The starting design is an 82-residue helical minibinder that lies against an SMI1/KNR4 family protein from Bacilli, with its third helix supplying most of the interface and its first helix alongside. All structures and outcomes here come from a prediction model, and real binding may differ.

Target: MTIRYFRNGNITNIKDFEKKYSVNIPEDYREFLEKQNGGIVEKNDQNVIPVEDISEEITIDVLFGLNTGSAASNVDTWMDKLKDDLLDGAVIIGDDIMQGLIVMICEGEFSGIYYWDDAYNFEESDDNENTYWIADDFKSFIKKIN

Starting binder: SEAKRRALYGYLRGFEALYAEFVARYGGDPRFAERLERLLNLLQRIRAAIDAGEFRRAEMLMIEFKYYYWDLRIAIRRAAQQ

Backbone model:
């Protein structure tokens, strides 16, 4: 495993997060927040994930956690900054090494893990057009990080 | 290691290119001056950390850079909506 986990998961923080952002965290991600609570992925040329719809590869940098000791690694920090620009039911769960974000749509028809990159179209961005599927659920996504 | 150092410099060059594009487009707009200055300060601190072999510190600064990069993007988007 190439992830340096933050630890110190807390079930109360998860319930408070769900209430604050009106989301229903899937069980696999809830367990991750309770046990590992996010972490920093080892950066090397072999830790890449294909994003087929844009024929690119991304390198995951941070999986955000709750109350991690660094504001930029906290899920709620990113949610508070970007919530008005997110699709309903979305949670920002991490970032890649460059400018992109990893977003989870928690439930519904489009539930899954997505790459969101809006770096070059700041004034005319359409969140649906800059959101690219990575995995069906959090468990599948974590298996791709190696 | 030297492989780690090379990878981090590569990521830093990418961040510098993103920053340069923002400066080219928005560098004359006083609404974004403080945000651009903060990003530049972070780039300088990242380079210093890599030069010193403080790779974990460089990684944490890169995480901070990405947050403030998004902070700038959102500020630009919201200003355009006025």
């Amino acid at each position: 495993m190439t992830i340096r986990y933050f630890r110190n998961g807390n079930i109360t923080n998860i319930k408070d997060f769900e209430k604050k952002y009106s989301v229903n965290i899937p069980e696999d991600y809830r367990e991750f927040l309770e046990k590992q609570n996010g972490g920093i992925v080892e950066k090397n040329d072999q830790n890449v994930i294909p994003v087929e719809d844009i024929s690119e590869e991304i390198t995951i940098d941070v999986l955000f956690g709750l109350n991690t000791g660094s504001a930029a690694s906290n899920v709620d920090t990113w949610m508070d900054k970007l919530k008005d620009d997110l699709l309903d039911g979305a949670v920002i769960i991490g970032d890649d090494i460059m400018q992109g974000l990893i977003v989870m749509i928690c439930e519904g028809e489009f539930s899954g893990i997505y790459y969101w990159d809006d770096a070059y179209n700041f004034e005319e961005s359409d969140d649906n057009e800059n959101t690219y599927w990575i995995a069906d659920d959090f468990k599948s996504f974590i298996k791709k990080i190696n | 290691s030297e492989a780690k150092r090379r990878a981090l410099y590569g990521y830093l060059r990418g961040f510098e290119a993103l920053y340069a594009e923002f400066v080219a487009r928005y560098g004359g707009d006083p609404r974004f001056a403080e945000r651009l200055e903060r990003l530049l300060n972070l780039l300088q601190r990242i380079r210093a950390a890599i030069d010193a072999g403080e790779f974990r510190r460089a990684e944490m600064l890169m995480i901070e850079f990405k947050y403030y990069y998004w902070d700038l993007r959102i500020a630009i988007r919201r200003a355009a909506q006025q």

On helix 3, W70 nestles among target W78, L82 and L101, while K66, R73, R77 and R78 pair with target aspartates. Helix 1 covers target I97, M98, Q99 and F122. Each mutant is made from the baseline, the best design so far, and its replacements are kept only if it improves on it.

The first mutant is E64L+R73E+I76E, all on helix 3. R73 forms a salt bridge and a backbone hydrogen bond with target D118, while E64 and I76 only graze the target. This mutant underperforms badly in silico. The model cannot place it reliably, so its contacts are unknown. New carboxylates near target D118 and E123 may be repelled, though no replacement is tested alone.

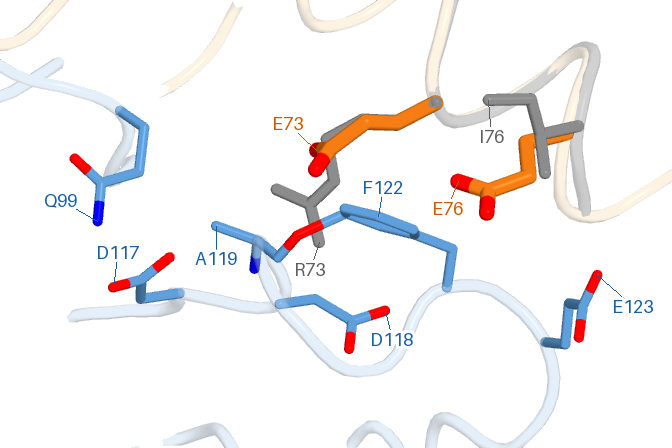
R73E and I76E are overlaid on the baseline pose near target D118, F122 and E123, with old side chains gray, new ones orange and target residues blue. Each close-up shows one of several predicted models, with close polar atoms joined by dashes; only those that persist from model to model count as bonds in the text.

E21R+D71E+R78H changes a helix 1 residue with no stable partner and the helix 3 residues that pair with target K81 and D85. By the model, it is less likely to bind. E71 keeps the bridge to K81 and R21 brushes target A119 and F122, but H78 hardly reaches D85. Losing that charge pair is a plausible cause.

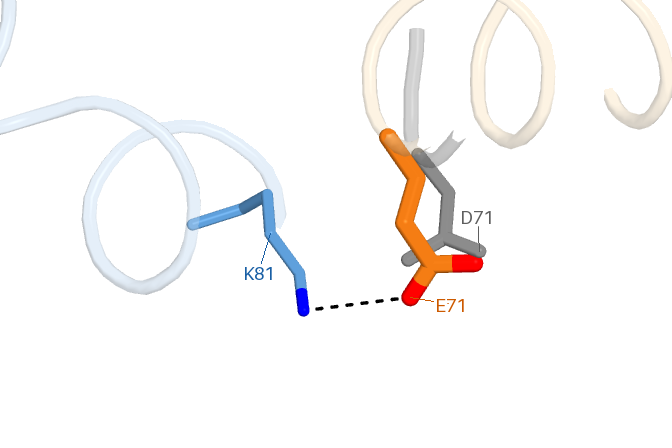
D71E is shown beside target K81.

In K4W+G14Y+R73N, helix 1 residues that skim target E42 and M98 change along with R73, the partner of target D118. Performance in silico is about the same. W4 finds no partner, N73 rests against target F122, and Y14 meets M98 and hydrogen-bonds to Q99. Either the R73 bridge is dispensable or the tyrosine makes up for it.

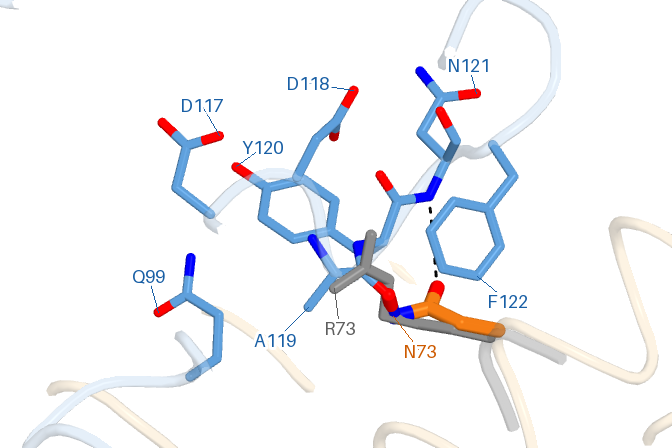
R73N is shown with target D118, A119 and F122.

Y11V shrinks the helix 1 side chain lying against target I97. The predicted likelihood of binding hardly moves. Valine still reaches I97, suggesting that this contact does not need a ring.

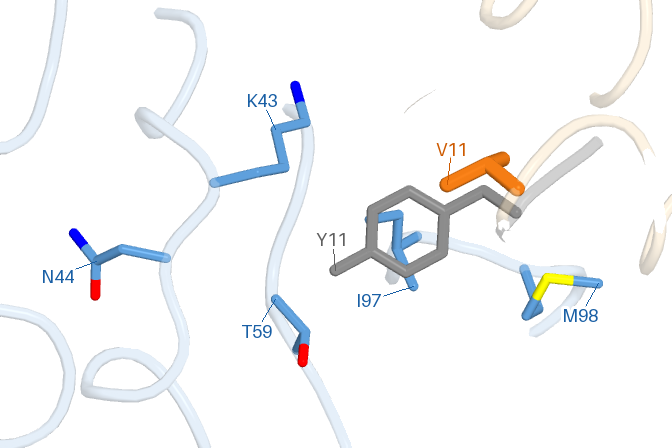
Y11V appears near target K43, I97 and M98.

Y11H+E21V+R56D alters the same I97 contact, the unengaged E21, and a helix 3 arginine close to the like-charged target R4. It underperforms the baseline in silico. H11 touches target K43 and I97, V21 stays free, and D56 only brushes R4, forming no salt bridge. The contacts do not clearly explain the decline.

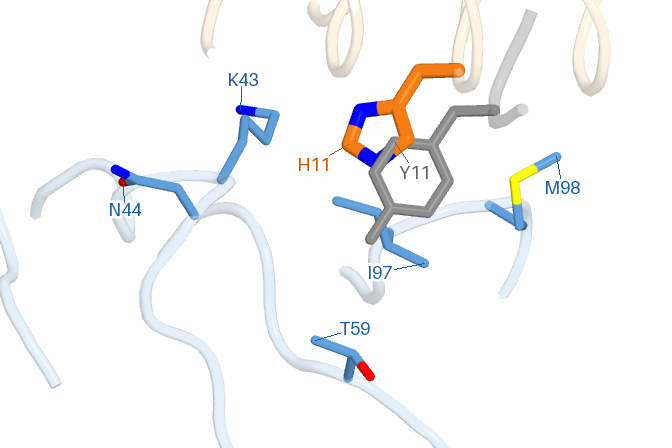
Y11H appears with target K43, I97 and M98.

R77L puts leucine where the end of helix 3 bridges to target D85 and D118. The model finds binding far less likely. The binder adopts a different pose, with L77 glancing off target I40, so the positive charge probably helps hold the helix against this acidic patch.

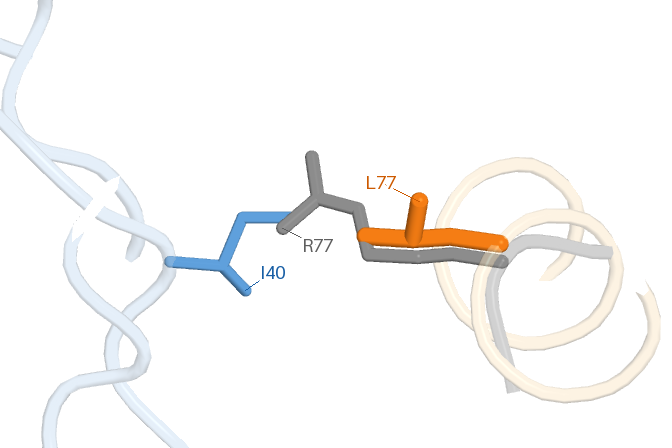
R77L is shown near target I40, with the old binder overlaid on the new pose.

I74V trims a helix 3 residue that leans on target L82. It outperforms the starting design in silico and becomes the baseline. V74 touches both K81 and L82, and its smaller size may let the binder settle more comfortably against that target helix.

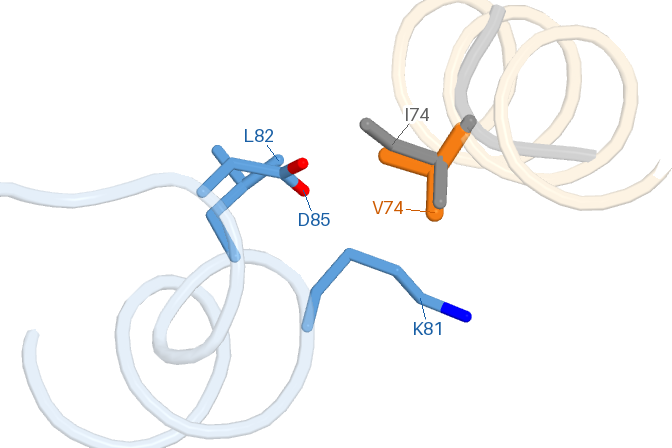
I74V is drawn with target K81, L82 and D85.

I63H+I76V changes helix 3 where I63 fits among target I40, V62 and A72 and I76 lightly meets E123. This mutant is less likely to bind, by the model. V76 makes fuller contact with E123, but H63 retains only V62, and binder R77 loses its bridge to target D118. Polar histidine probably suits the nonpolar patch poorly.

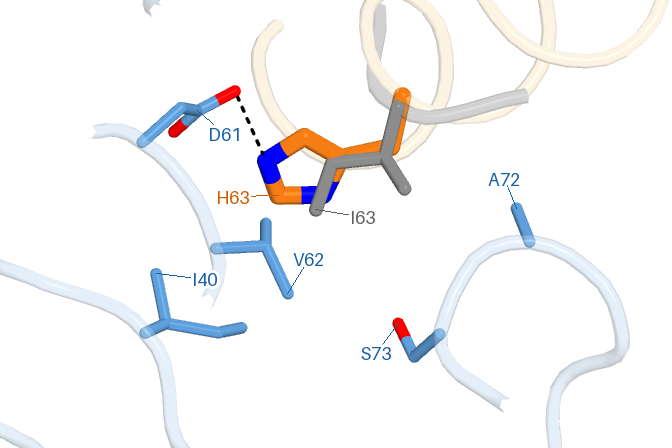
I63H is drawn among target I40, V62 and A72.

A7Q+Y69M replaces a helix 1 alanine with no lasting contact and a helix 3 tyrosine resting on target Q99. In silico it outperforms the baseline, and both replacements are kept. Q7 hydrogen-bonds to the backbone of target K43, while M69 has no consistent partner here. The added bond may explain the gain, but the replacements are not tested separately.

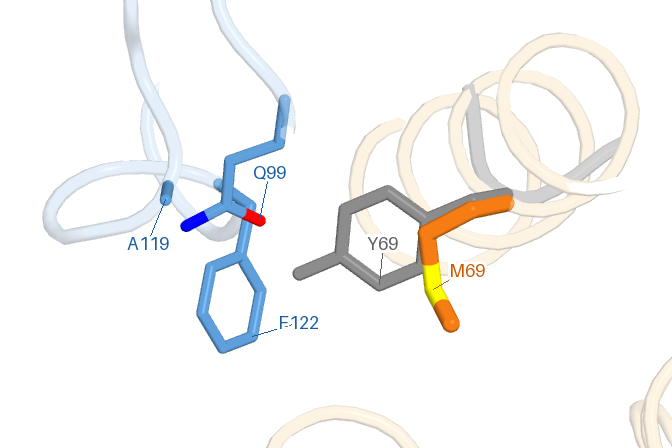
Y69M is shown near target Q99, A119 and F122.

E59W exchanges the helix 3 glutamate paired with target R4 for tryptophan. Binding becomes much less likely, by the model. W59 lies against target I40, D61 and I97, while binder Y11, L18 and I63 lose touch with I97, Q99 and I40, respectively. Besides removing a salt bridge, the large ring seems to disturb the surrounding fit.

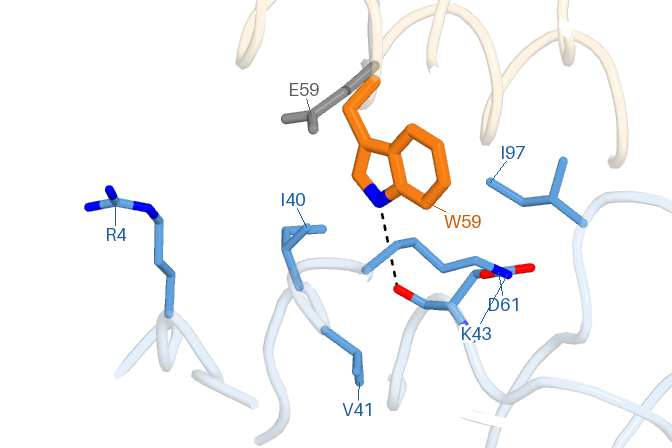
E59W is shown with target R4, I40, D61 and I97.

Y67F removes the hydroxyl from a helix 3 ring set against target T77, W78 and K81. The result is level with the baseline in silico, so Y67 stays. Phenylalanine keeps the same neighbours, implying that the ring does the work.

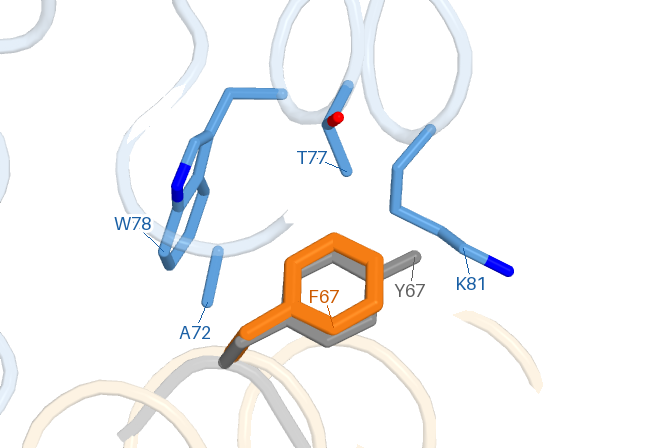
Y67F appears beside target T77, W78 and K81.

R56Y+K66V+W70D changes the arginine near target R4, the lysine bridging to D61 and D95, and the tryptophan among W78, L82 and L101. It underperforms by a wide margin in silico. Y56 meets target R4 and I40, V66 trades its bridges for contact with I97 and Y120, and D70 keeps only W78. Lost charge pairing and a carboxylate in a hydrophobic pocket are both likely costs.

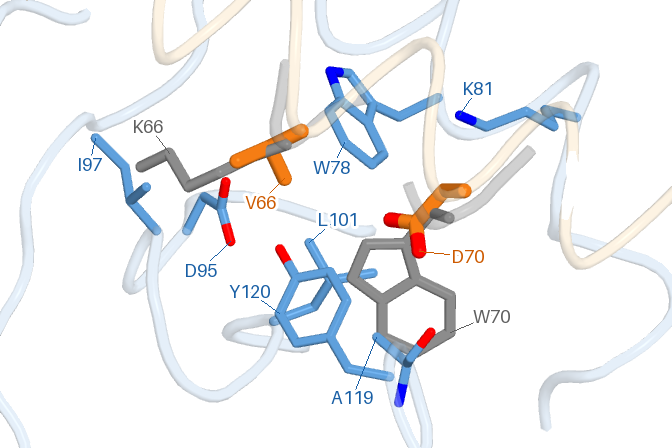
W70D and K66V appear with target W78, D95, I97 and L101.

In K4E+F22K+R77K, the outgoing K4 now pairs with target E42, F22 lies on F122, and R77 bridges to D85 and D118. The model rates this mutant more likely to bind, and it becomes the baseline. E4 is unengaged, K22 pairs with target E123, and K77 keeps D85 while touching F122 and E123. Binder R25 also gains a bridge to target E124. Better charge matching along this acidic stretch may be responsible, though no single replacement can be credited.

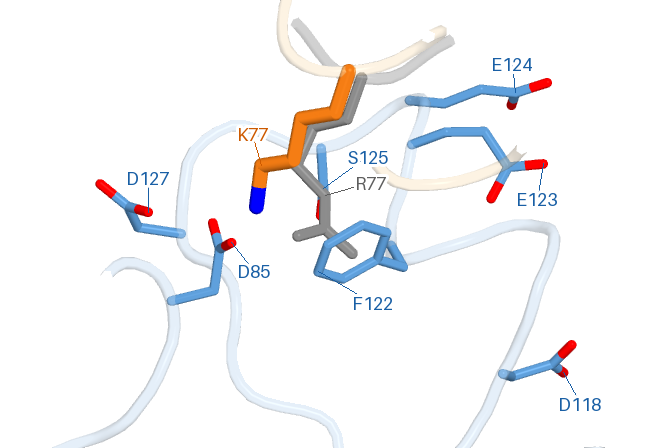
R77K is drawn with target D85, D118, F122 and E123.

K66M removes the charge from the lysine that pairs with target D61 and D95, hydrogen-bonds to the D96 backbone and lies along M98. The mutant underperforms in silico. Methionine preserves only the M98 contact, which suggests that a chain of similar length cannot stand in for the charged tip.

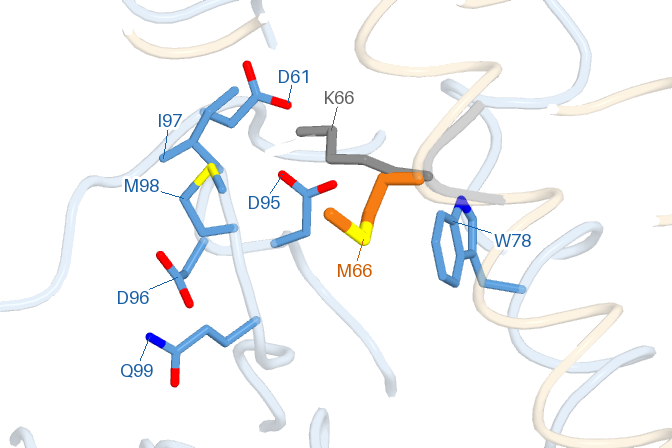
K66M is drawn among target D61, D95, D96 and M98.

L18V+W70M+V74Y alters the helix 1 contact with target Q99, the pocket tryptophan, and the valine against target K81, L82 and F122. By the model, it is far less likely to bind. V18 shifts to target Y120, and M70 loses L101 and the hydrogen bond to the Q99 backbone. Y74 hydrogen-bonds to target D85, whose bridge to binder R78 disappears. An underfilled pocket and crowding at position 74 could both contribute.

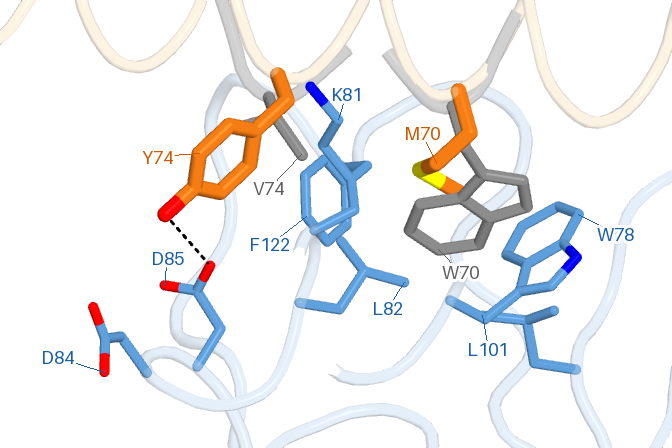
W70M and V74Y are shown with target W78, L82, D85 and L101.

F15I+E21I changes the helix 1 ring covering target M98 and a glutamate without a regular partner. It underperforms severely in silico. I15 scarcely reaches M98, I21 only skims target Y120, and binder V74 loses target L82. Poorer coverage of M98 is a likely reason, although every mutant that changes E21 also fares worse, so that position cannot be cleared.

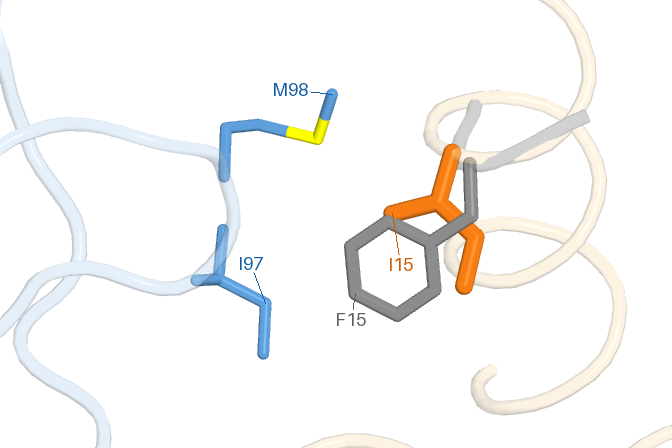
F15I is shown beside target I97 and M98.

The best design of the series carries K4E+A7Q+F22K+Y69M+I74V+R77K. It far outperforms the start in silico, and its interface is predicted with confidence.

Final binder: SEAERRQLYGYLRGFEALYAEKVARYGGDPRFAERLERLLNLLQRIRAAIDAGEFRRAEMLMIEFKYYMWDLRVAIKRAAQQ

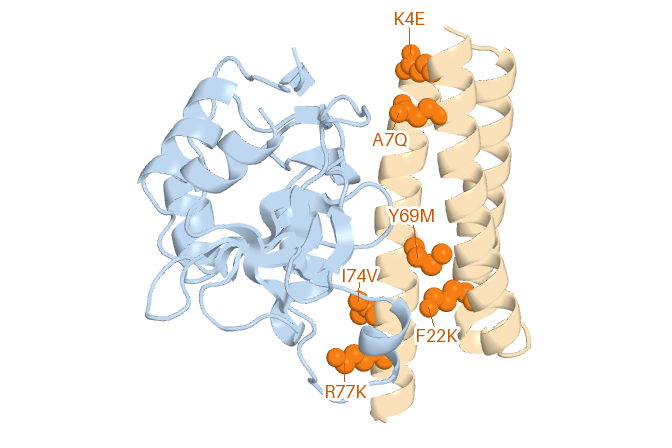
The whole final complex is shown with the target pale blue, the binder pale orange and side chains that differ from the start as orange spheres.

The predictions favor a hydrophobic face on binder helix 3: isoleucine at 63 for target I40, V62 and A72, an aromatic ring at 67, tryptophan at 70 for the W78, L82 and L101 pocket, and a compact valine at 74. Around it they favor complementary charges, with lysine at 66 for target D61 and D95, positive residues at 77 and 78 for D85, glutamate at 59 for R4, and an acid at 71 for K81.

On helix 1, the preferred design keeps phenylalanine at 15 over target M98, offers glutamine at 7 to the K43 backbone, and faces E123 and E124 with positive residues at 22 and 25. Binder position 11 accepts tyrosine or valine. The model disfavors removing the charge at 66 or 77 and putting tryptophan at 59. Combined replacements also argue, less directly, against acids at 73 and 76, histidine at 63, a smaller residue at 70 and a bulky one at 74.